Designing a minibinder against a DUF2703 domain-containing protein

The target was a bacterial DUF2703 domain-containing protein.

Target sequence: MNTKTLDLLFLEVDMSNSGKKSCAACDTVTEKLDSTLKVAQPILAEAGYEVRVNRILVSTIEQANQLGFYASPTLRLADAEVSPLHVPGSDARVWHWGGKEFSDPPVGMLLDLLLRGVPKDVDTLKDRELREIPEYVKNYLLPDGRSSEASCRSCG

Starting binder sequence: DEEEEEEEIELMIEAFEEFLGKPLTKKDKEEFRRIMKEYKKNGHTPEARKKFFKQMQKFILRVIKKLQ

This is the structural model for those sequences.
């Protein structure tokens, strides 16, 4: 039985360009993903799949557009994706799953992703719907967090 | 060996319950056992592996939906 490798993309925004020093690194997401893979990997292996986590730091708006990156962090396996909602005016994230809200991603949601994201063939990925990069992502990627209405470096 | 197979399946159930943070119902345990026993008897052909994955995927998705 030949084993196919599935790339699980772990997309994170690079915060260094926003003038902020703190990174919203999702250690909790990493830990929950690791525990989820321990459960999922044996099952996936029987189906001939091996999951490899590929971490990608999204550093520019062009890169975000090319990847269809609309939320940080984003976990993506084939055409399946999970990502949080941003809380306006805050660095907080809200994860929606099953009509409920969570401050951390529920492990059931991550297991769901791994099981739904197994395609018949990884080359059959679906086209992504075009969306505009959210302001909070742009603010991390642009110097000074400049507003779209001003050309100055200091925007209020 | 049926006894070793059954012990292995029970260990897998316990690991899954630990991951979920709660026990599975009696019906869910019975379904898990049925899927595992069917798969282990089918010789792990490509078709059997595909059927196993679909059955296990459906089972797990149903179980985790109850966590919502």
């Amino acid at each position: 039985m030949n084993t196919k490798t599935l790339d699980l993309l772990f997309l994170e925004v690079d915060m260094s360009n926003s003038g902020k020093k703190s990174c919203a690194a999702c250690d909790t997401v990493t830990e929950k993903l690791d525990s989820t893979l321990k459960v999922a990997q044996p099952i996936l292996a029987e189906a001939g799949y091996e999951v490899r986590v590929n971490r990608i730091l999204v550093s520019t708006i062009e890169q975000a557009n090319q990847l269809g990156f609309y939320a940080s962090p984003t976990l993506r396996l084939a055409d399946a994706e999970v990502s949080p909602l941003h809380v306006p005016g805050s660095d907080a994230r809200v994860w929606h799953w099953g009509g409920k809200e969570f401050s951390d991603p529920p492990v059931g949601m991550l297991l769901d992703l791994l099981l739904r994201g197994v395609p018949k063939d990884v080359d059959t990925l679906k086209d992504r719907e075009l969306r505009e990069i959210p302001e909070y992502v742009k603010n991390y990627l642009l110097p000074d967090g400049r507003s779209s209405e001003a050309s100055c470096r200091s925007c209020g | 060996d049926e006894e070793e197979e059954e012990e292995e399946i029970e260990l897998m159930i316990e690991a899954f319950e630990e991951f979920l943070g709660k026990p599975l119902t009696k019906k869910d345990k019975e379904e898990f056992r049925r899927i595992m026993k069917e798969y282990k008897k089918n010789g792990h052909t490509p078709e059997a592996r595909k059927k196993f994955f679909k059955q296990m995927q459906k089972f797990i998705l149903r179980v985790i939906k109850k966590l919502q």

All structures and binding outcomes described here are computational predictions, and none was measured in an experiment.

The first mutant changed the binder's arginine 49 to histidine, and the modelled interface deteriorated sharply. From the third helix, Arg49 had rested against the target's Met1 and hydrogen bonded to the backbone of target Glu46. With histidine, no reliable bound arrangement was predicted. The shorter, mostly uncharged side chain probably could not reproduce arginine's reach and hydrogen bonding.

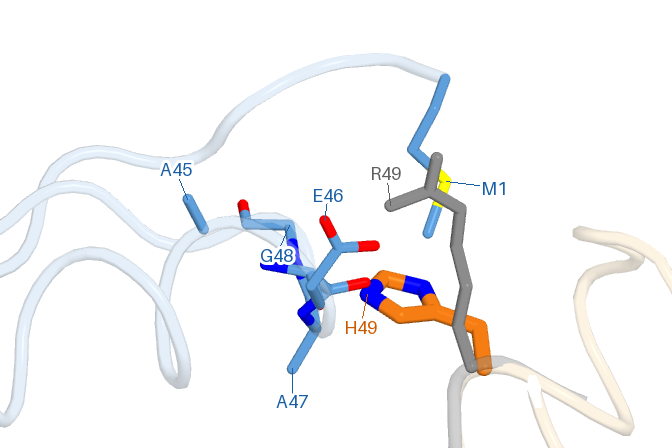
Arginine 49 to histidine, overlaid on the earlier pose near target Met1 and Glu46, with the old side chain gray, the new one orange and target residues blue. Here and below, any dashes link polar atoms that lie close in one sampled model; a bond that most other predictions lack is treated as absent in the text.

Changing phenylalanine 19 to leucine together with phenylalanine 52 to glutamate was computed to be unfavorable. Leu19, in the first helix, kept the ring's contacts with target Ser35, Thr36, Val39, Val107 and Leu111. Phe52, in the third helix, had lain against target Ile43 and Glu46, whereas Glu52 found no stable partner. An acid beside a hydrophobic residue and another acid was the likelier problem, although the mutations were not tested separately.

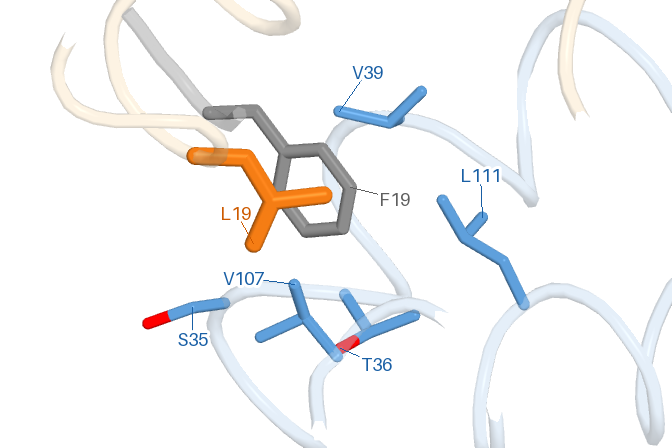
Phenylalanine 19 to leucine, with target Ser35, Thr36, Val39, Val107 and Leu111.

With isoleucine 64 changed to lysine, the modelled interface deteriorated badly. Ile64, late in the third helix, had touched target Trp97, Gly108 and Asp112, and the mutant could not be placed on the target with confidence. Despite the nearby aspartate, this partly hydrophobic site seemed a poor home for a charge.

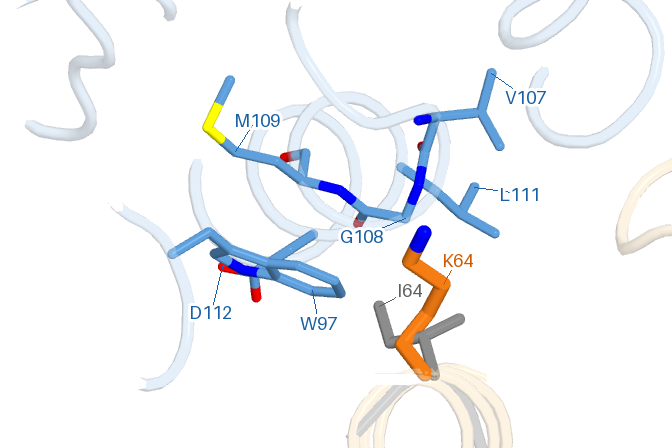
Isoleucine 64 to lysine, overlaid on the earlier pose near target Trp97, Gly108 and Asp112.

Arginine 49 to glutamate was computed to be highly unfavorable, and no dependable pose emerged. Glutamate cannot donate the hydrogen bond that arginine made to the backbone of target Glu46, and its negative charge may also have been repelled by that residue's side chain.

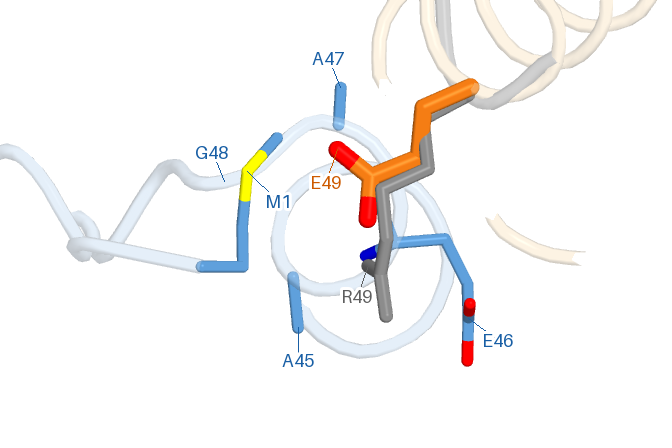
Arginine 49 to glutamate, overlaid on the earlier pose near target Met1 and Glu46.

Combining phenylalanine 53 to methionine with isoleucine 64 to proline left the modelled interface about the same, and neither was kept. In the third helix, Met53 retained contact with target Leu44, Ala47 and Leu115 but lost Val118. Pro64 made no lasting contact, while the binder's Met12, Met36 and Tyr39 picked up new ones that may have compensated. Lysine at 64 had therefore probably done more harm than simply removing isoleucine's contacts.

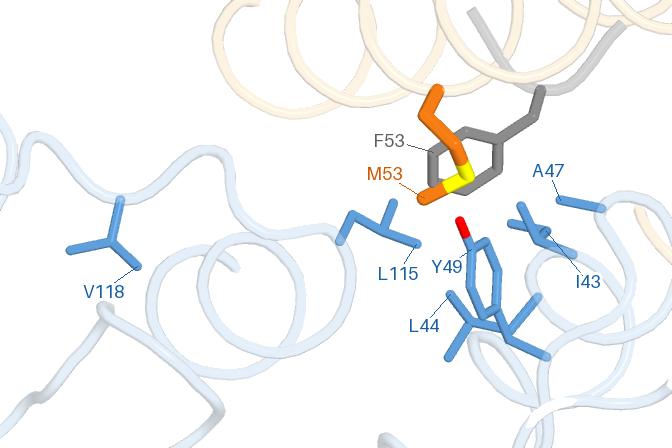
Phenylalanine 53 to methionine, with target Leu44, Ala47, Leu115 and Val118.

When isoleucine 64 was changed to leucine, the modelled interface improved. Leucine kept target Trp97, Gly108 and Asp112 and also reached Leu111. It branches farther from the backbone than isoleucine and suits a helix better, which may explain the better fit. Along the same helix, binder Leu61 gained target Arg116, and binder Phe53 traded target Leu115 for Ile43. This became the best design so far.

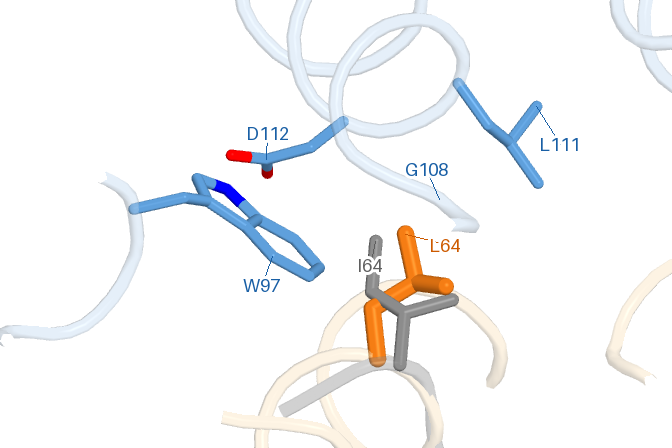
Isoleucine 64 to leucine, with target Trp97, Gly108, Leu111 and Asp112.

On that new background, glutamine 68 to asparagine was computed to be unfavorable. This residue, at the binder's C-terminus, kept its backbone hydrogen bond to target Lys100 and its contact with Trp97, but no longer touched Gly98. The amide chemistry was unchanged, so the shorter reach was the likely cause.

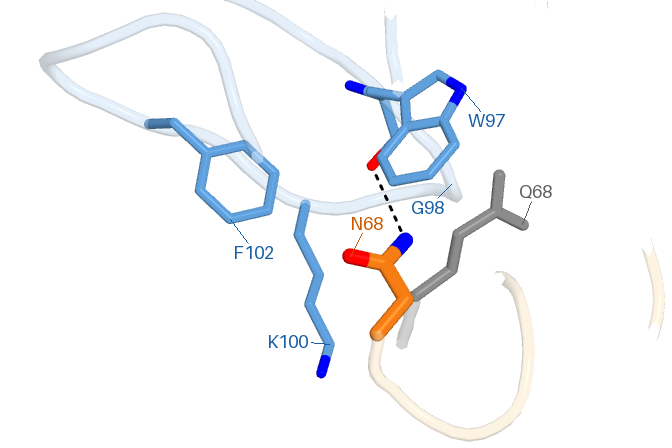
Glutamine 68 to asparagine, with target Trp97, Gly98 and Lys100.

Leucine 64 to tyrosine made the modelled interface deteriorate severely. The ring still met target Trp97 and Gly108 and added Val107, but lost Leu111 and Asp112. The binder shifted, breaking the hydrogen bond from its Tyr39 to target Glu46 and bringing its Glu8 near that same acid. Tyrosine was apparently too bulky to sit where leucine had.

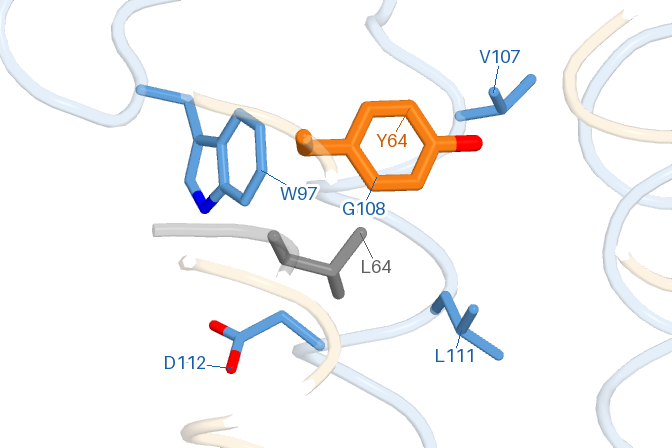
Leucine 64 to tyrosine, with target Trp97, Val107, Gly108, Leu111 and Asp112.

The pairing of phenylalanine 19 to leucine with arginine 49 to leucine was computed to be very unfavorable. In the best design so far, Arg49 touched target Met1 and formed a salt bridge with Glu46, whereas Leu49 met only Ala47. Leu19 exchanged target Leu111 for Val107, and the binder moved. The earlier substitutions at 49 pointed to the missing arginine as the main cause, though this pair could not prove it.

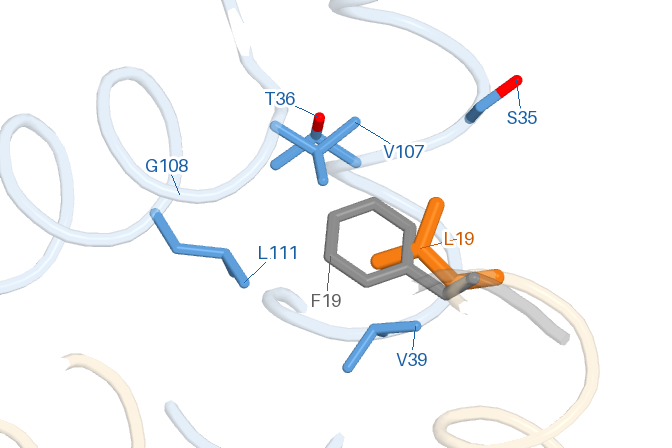
Phenylalanine 19 to leucine, with target Ser35, Thr36, Val39, Val107 and Leu111.

After leucine 20 to isoleucine and glutamine 57 to methionine, the modelled interface deteriorated greatly. Position 20, in the first helix, had no consistent target contact either way. In the third helix, Gln57 had hydrogen bonded to the backbone of target Leu115, while Met57 lay against Leu111 and Leu115. The binder slid, and its Phe19 lost target Thr36 and Leu111. Methionine may have crowded this patch, or isoleucine may have disturbed the binder's own packing.

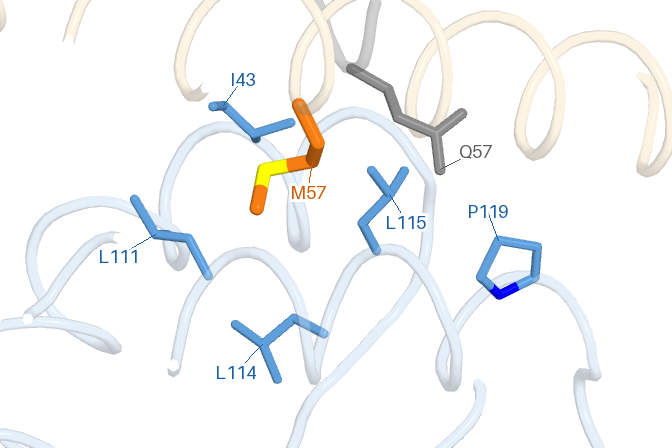
Glutamine 57 to methionine, with target Leu111 and Leu115.

The modelled interface improved with tyrosine 39 to methionine. Tyr39, in the second helix, had both touched and hydrogen bonded to target Glu46. Methionine kept the contact without the bond, but the binder's Met36 now reached Glu46 and its Lys40 formed a salt bridge there. Binder Met12 also gained target Pro42. A slimmer, flexible side chain may have let its neighbors approach, outweighing some contacts lost along the third helix and tail. The mutation joined Leu64 in the best design so far.

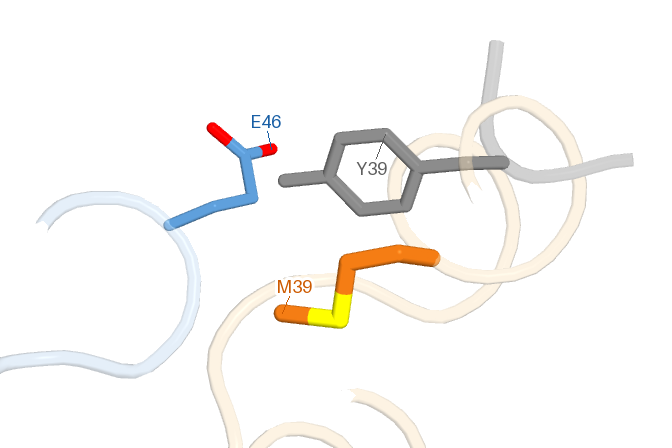
Tyrosine 39 to methionine, with target Glu46.

Lysine 50 to arginine left the modelled interface essentially unchanged and was not adopted. Lys50, in the third helix, had formed a salt bridge with target Asp121, while arginine made no persistent contact. Either that bridge contributed little, or the regained contacts of binder Leu61 and Gln68 with target Arg116 and Gly98, respectively, offset its loss.

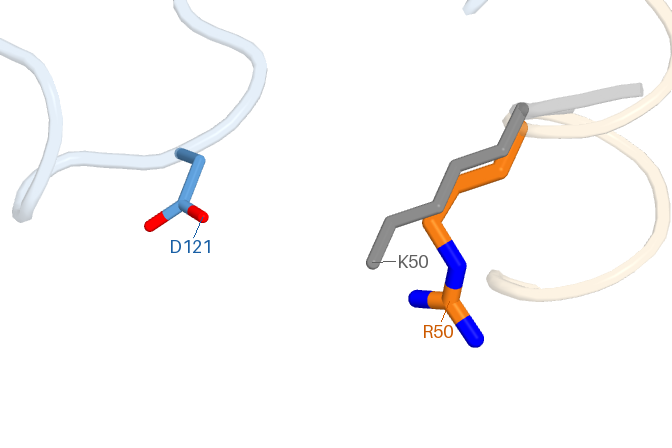
Lysine 50 to arginine, with target Asp121.

Leucine 64 to lysine was computed to be strongly unfavorable. Leucine had contacted target Trp97, Gly108 and Leu111, but lysine held only Trp97 and formed no salt bridge with Asp112. The binder's Phe19 also lost target Gly108 and Leu111. As before, a charge at 64 seemed to disrupt the surrounding hydrophobic patch.

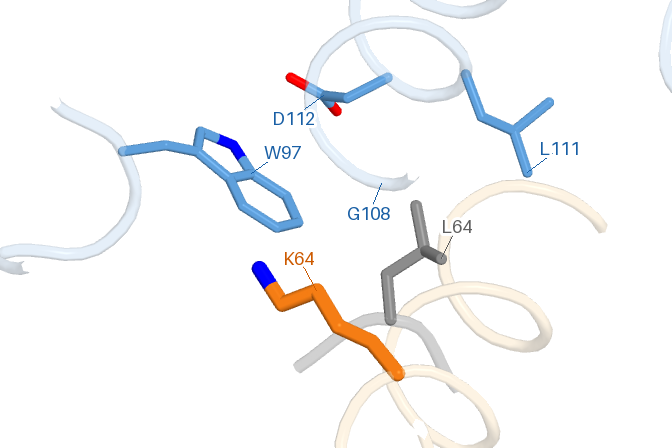
Leucine 64 to lysine, with target Trp97, Gly108, Leu111 and Asp112.

A mutant carrying phenylalanine 19 to aspartate and glutamine 68 to serine showed a large deterioration in the modelled interface. Asp19 hydrogen bonded to target Ser35 and still touched Val39, but gave up Thr36, Val107, Gly108 and Leu111. Ser68 lost target Trp97 and the backbone hydrogen bond to Lys100, which it now only grazed. Both mutations stripped away contact surface, so either or both could have been responsible.

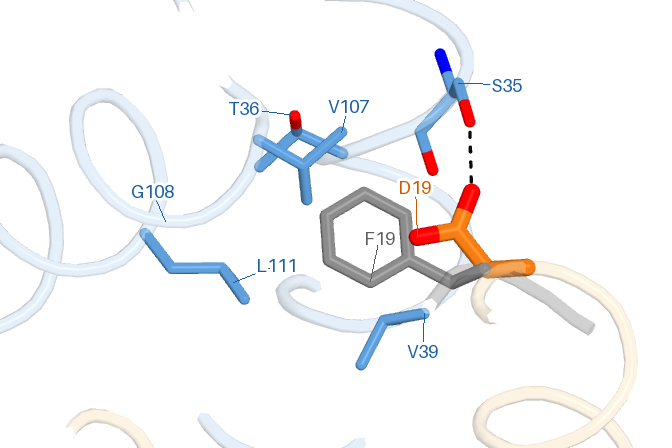
Phenylalanine 19 to aspartate, with target Ser35, Thr36, Val39, Val107, Gly108 and Leu111.

Proline 46 to isoleucine was computed to be roughly neutral and was not carried forward. Neither side chain, near the start of the binder's third helix, made regular contact with the target, which probably explained the indifference.

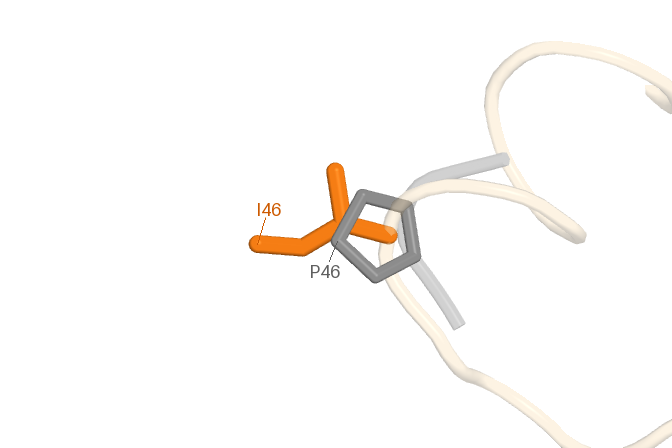
Proline 46 to isoleucine, with no target residue close enough to be drawn.

Changing phenylalanine 19 to leucine along with glutamine 57 to lysine was computed to be favorable. Leu19 kept target Ser35, Thr36, Val39 and Val107 while releasing Gly108 and Leu111. Lys57 replaced the hydrogen bond to the backbone of target Leu115 with side-chain contact on that residue, and binder His44 gained a hydrogen bond to target Glu46. Neither mutation could be credited alone, and the contacts did not fully explain the gain. The result did suggest that Leu19's partner mutations had caused its earlier setbacks. Both mutations entered the best design so far.

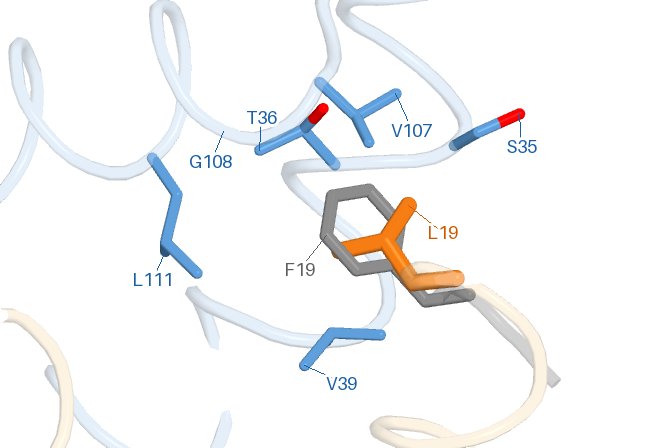
Phenylalanine 19 to leucine, with target Ser35, Thr36, Val39, Val107, Gly108 and Leu111.

With methionine 12 changed to arginine, the modelled interface held about level, so methionine stayed. From the first helix, Met12 had touched target Pro42 and Ile43. Arginine kept Pro42, lost Ile43 and formed a salt bridge with Glu46, but the binder's Met36 and His44 let go of that glutamate. The new bridge appeared to replace existing interactions without adding to them.

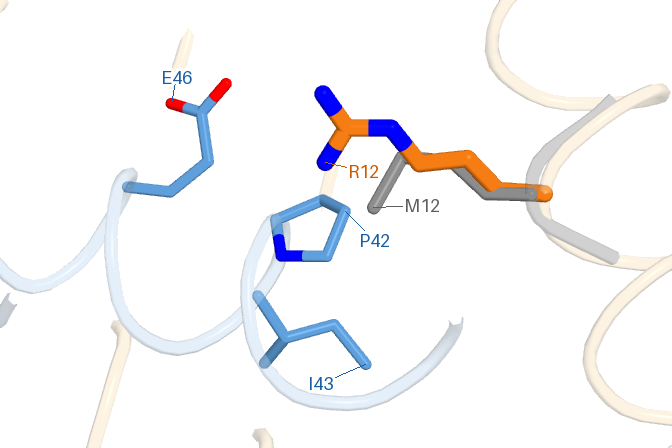
Methionine 12 to arginine, with target Pro42, Ile43 and Glu46.

Lysine 50 to arginine, tried on this newer background, again made no appreciable difference to the modelled interface and was not kept. Here lysine had no stable target contact, and arginine only brushed target Asp121, consistent with a peripheral role.

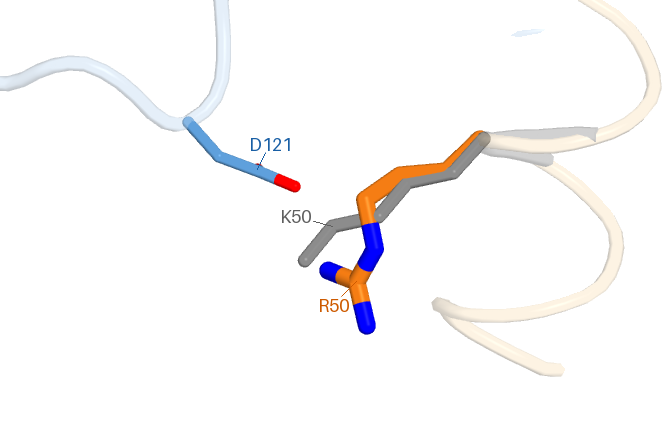
Lysine 50 to arginine, with target Asp121.

The best design overall carried phenylalanine 19 to leucine, tyrosine 39 to methionine, glutamine 57 to lysine and isoleucine 64 to leucine. Its modelled interface was greatly improved over the start and was predicted with confidence.

Final binder sequence: DEEEEEEEIELMIEAFEELLGKPLTKKDKEEFRRIMKEMKKNGHTPEARKKFFKQMKKFILRVLKKLQ

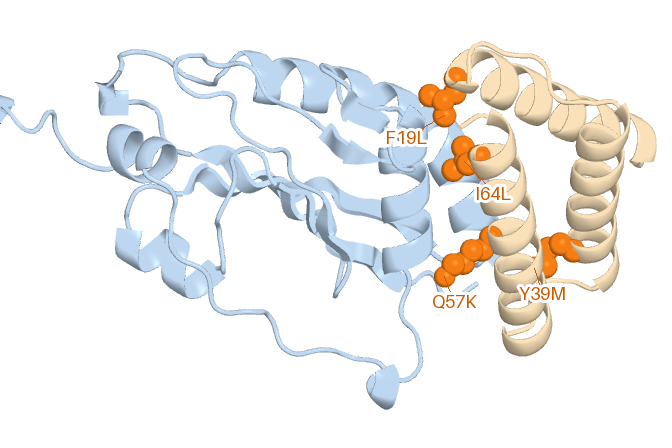
The whole final complex, with the target pale blue, the binder pale orange and the side chains that differ from the start shown as orange spheres.

For this target, the predictions favored hydrophobic coverage of the helical surface around its Val39, Ile43, Leu111 and Leu115. The binder supplied this through Met12, Phe16 and Leu19 in its first helix and Phe52, Phe53, Ile60, Leu61 and Leu64 in its third, though Phe16, Ile60 and Leu61 were never varied. Leucine was the preferred residue at 64, beside target Trp97, Gly108 and Leu111. Position 19 accommodated leucine or phenylalanine, and lysine at 57, against target Leu115, was favorable in combination with Leu19.

Around target Glu46, the predictions favored methionine at binder position 39, with Met36, Lys40 and His44 gathering on the same acid. They also favored arginine at 49, which finally hydrogen bonded to the backbone of target Asn2 and touched Ala47 and Gly48. At the other end, glutamine at 68 was preferred for reaching target Trp97 and Gly98 while its backbone bonded to Lys100.

The changes to avoid, by these predictions, were replacing Arg49, putting lysine or tyrosine at 64, and shortening Gln68. Acids at 19 or 52 and methionine at 57 were also suspect, although each was tested only alongside another mutation. The substitutions tried at binder positions 12, 46 and 50 offered no predicted gain.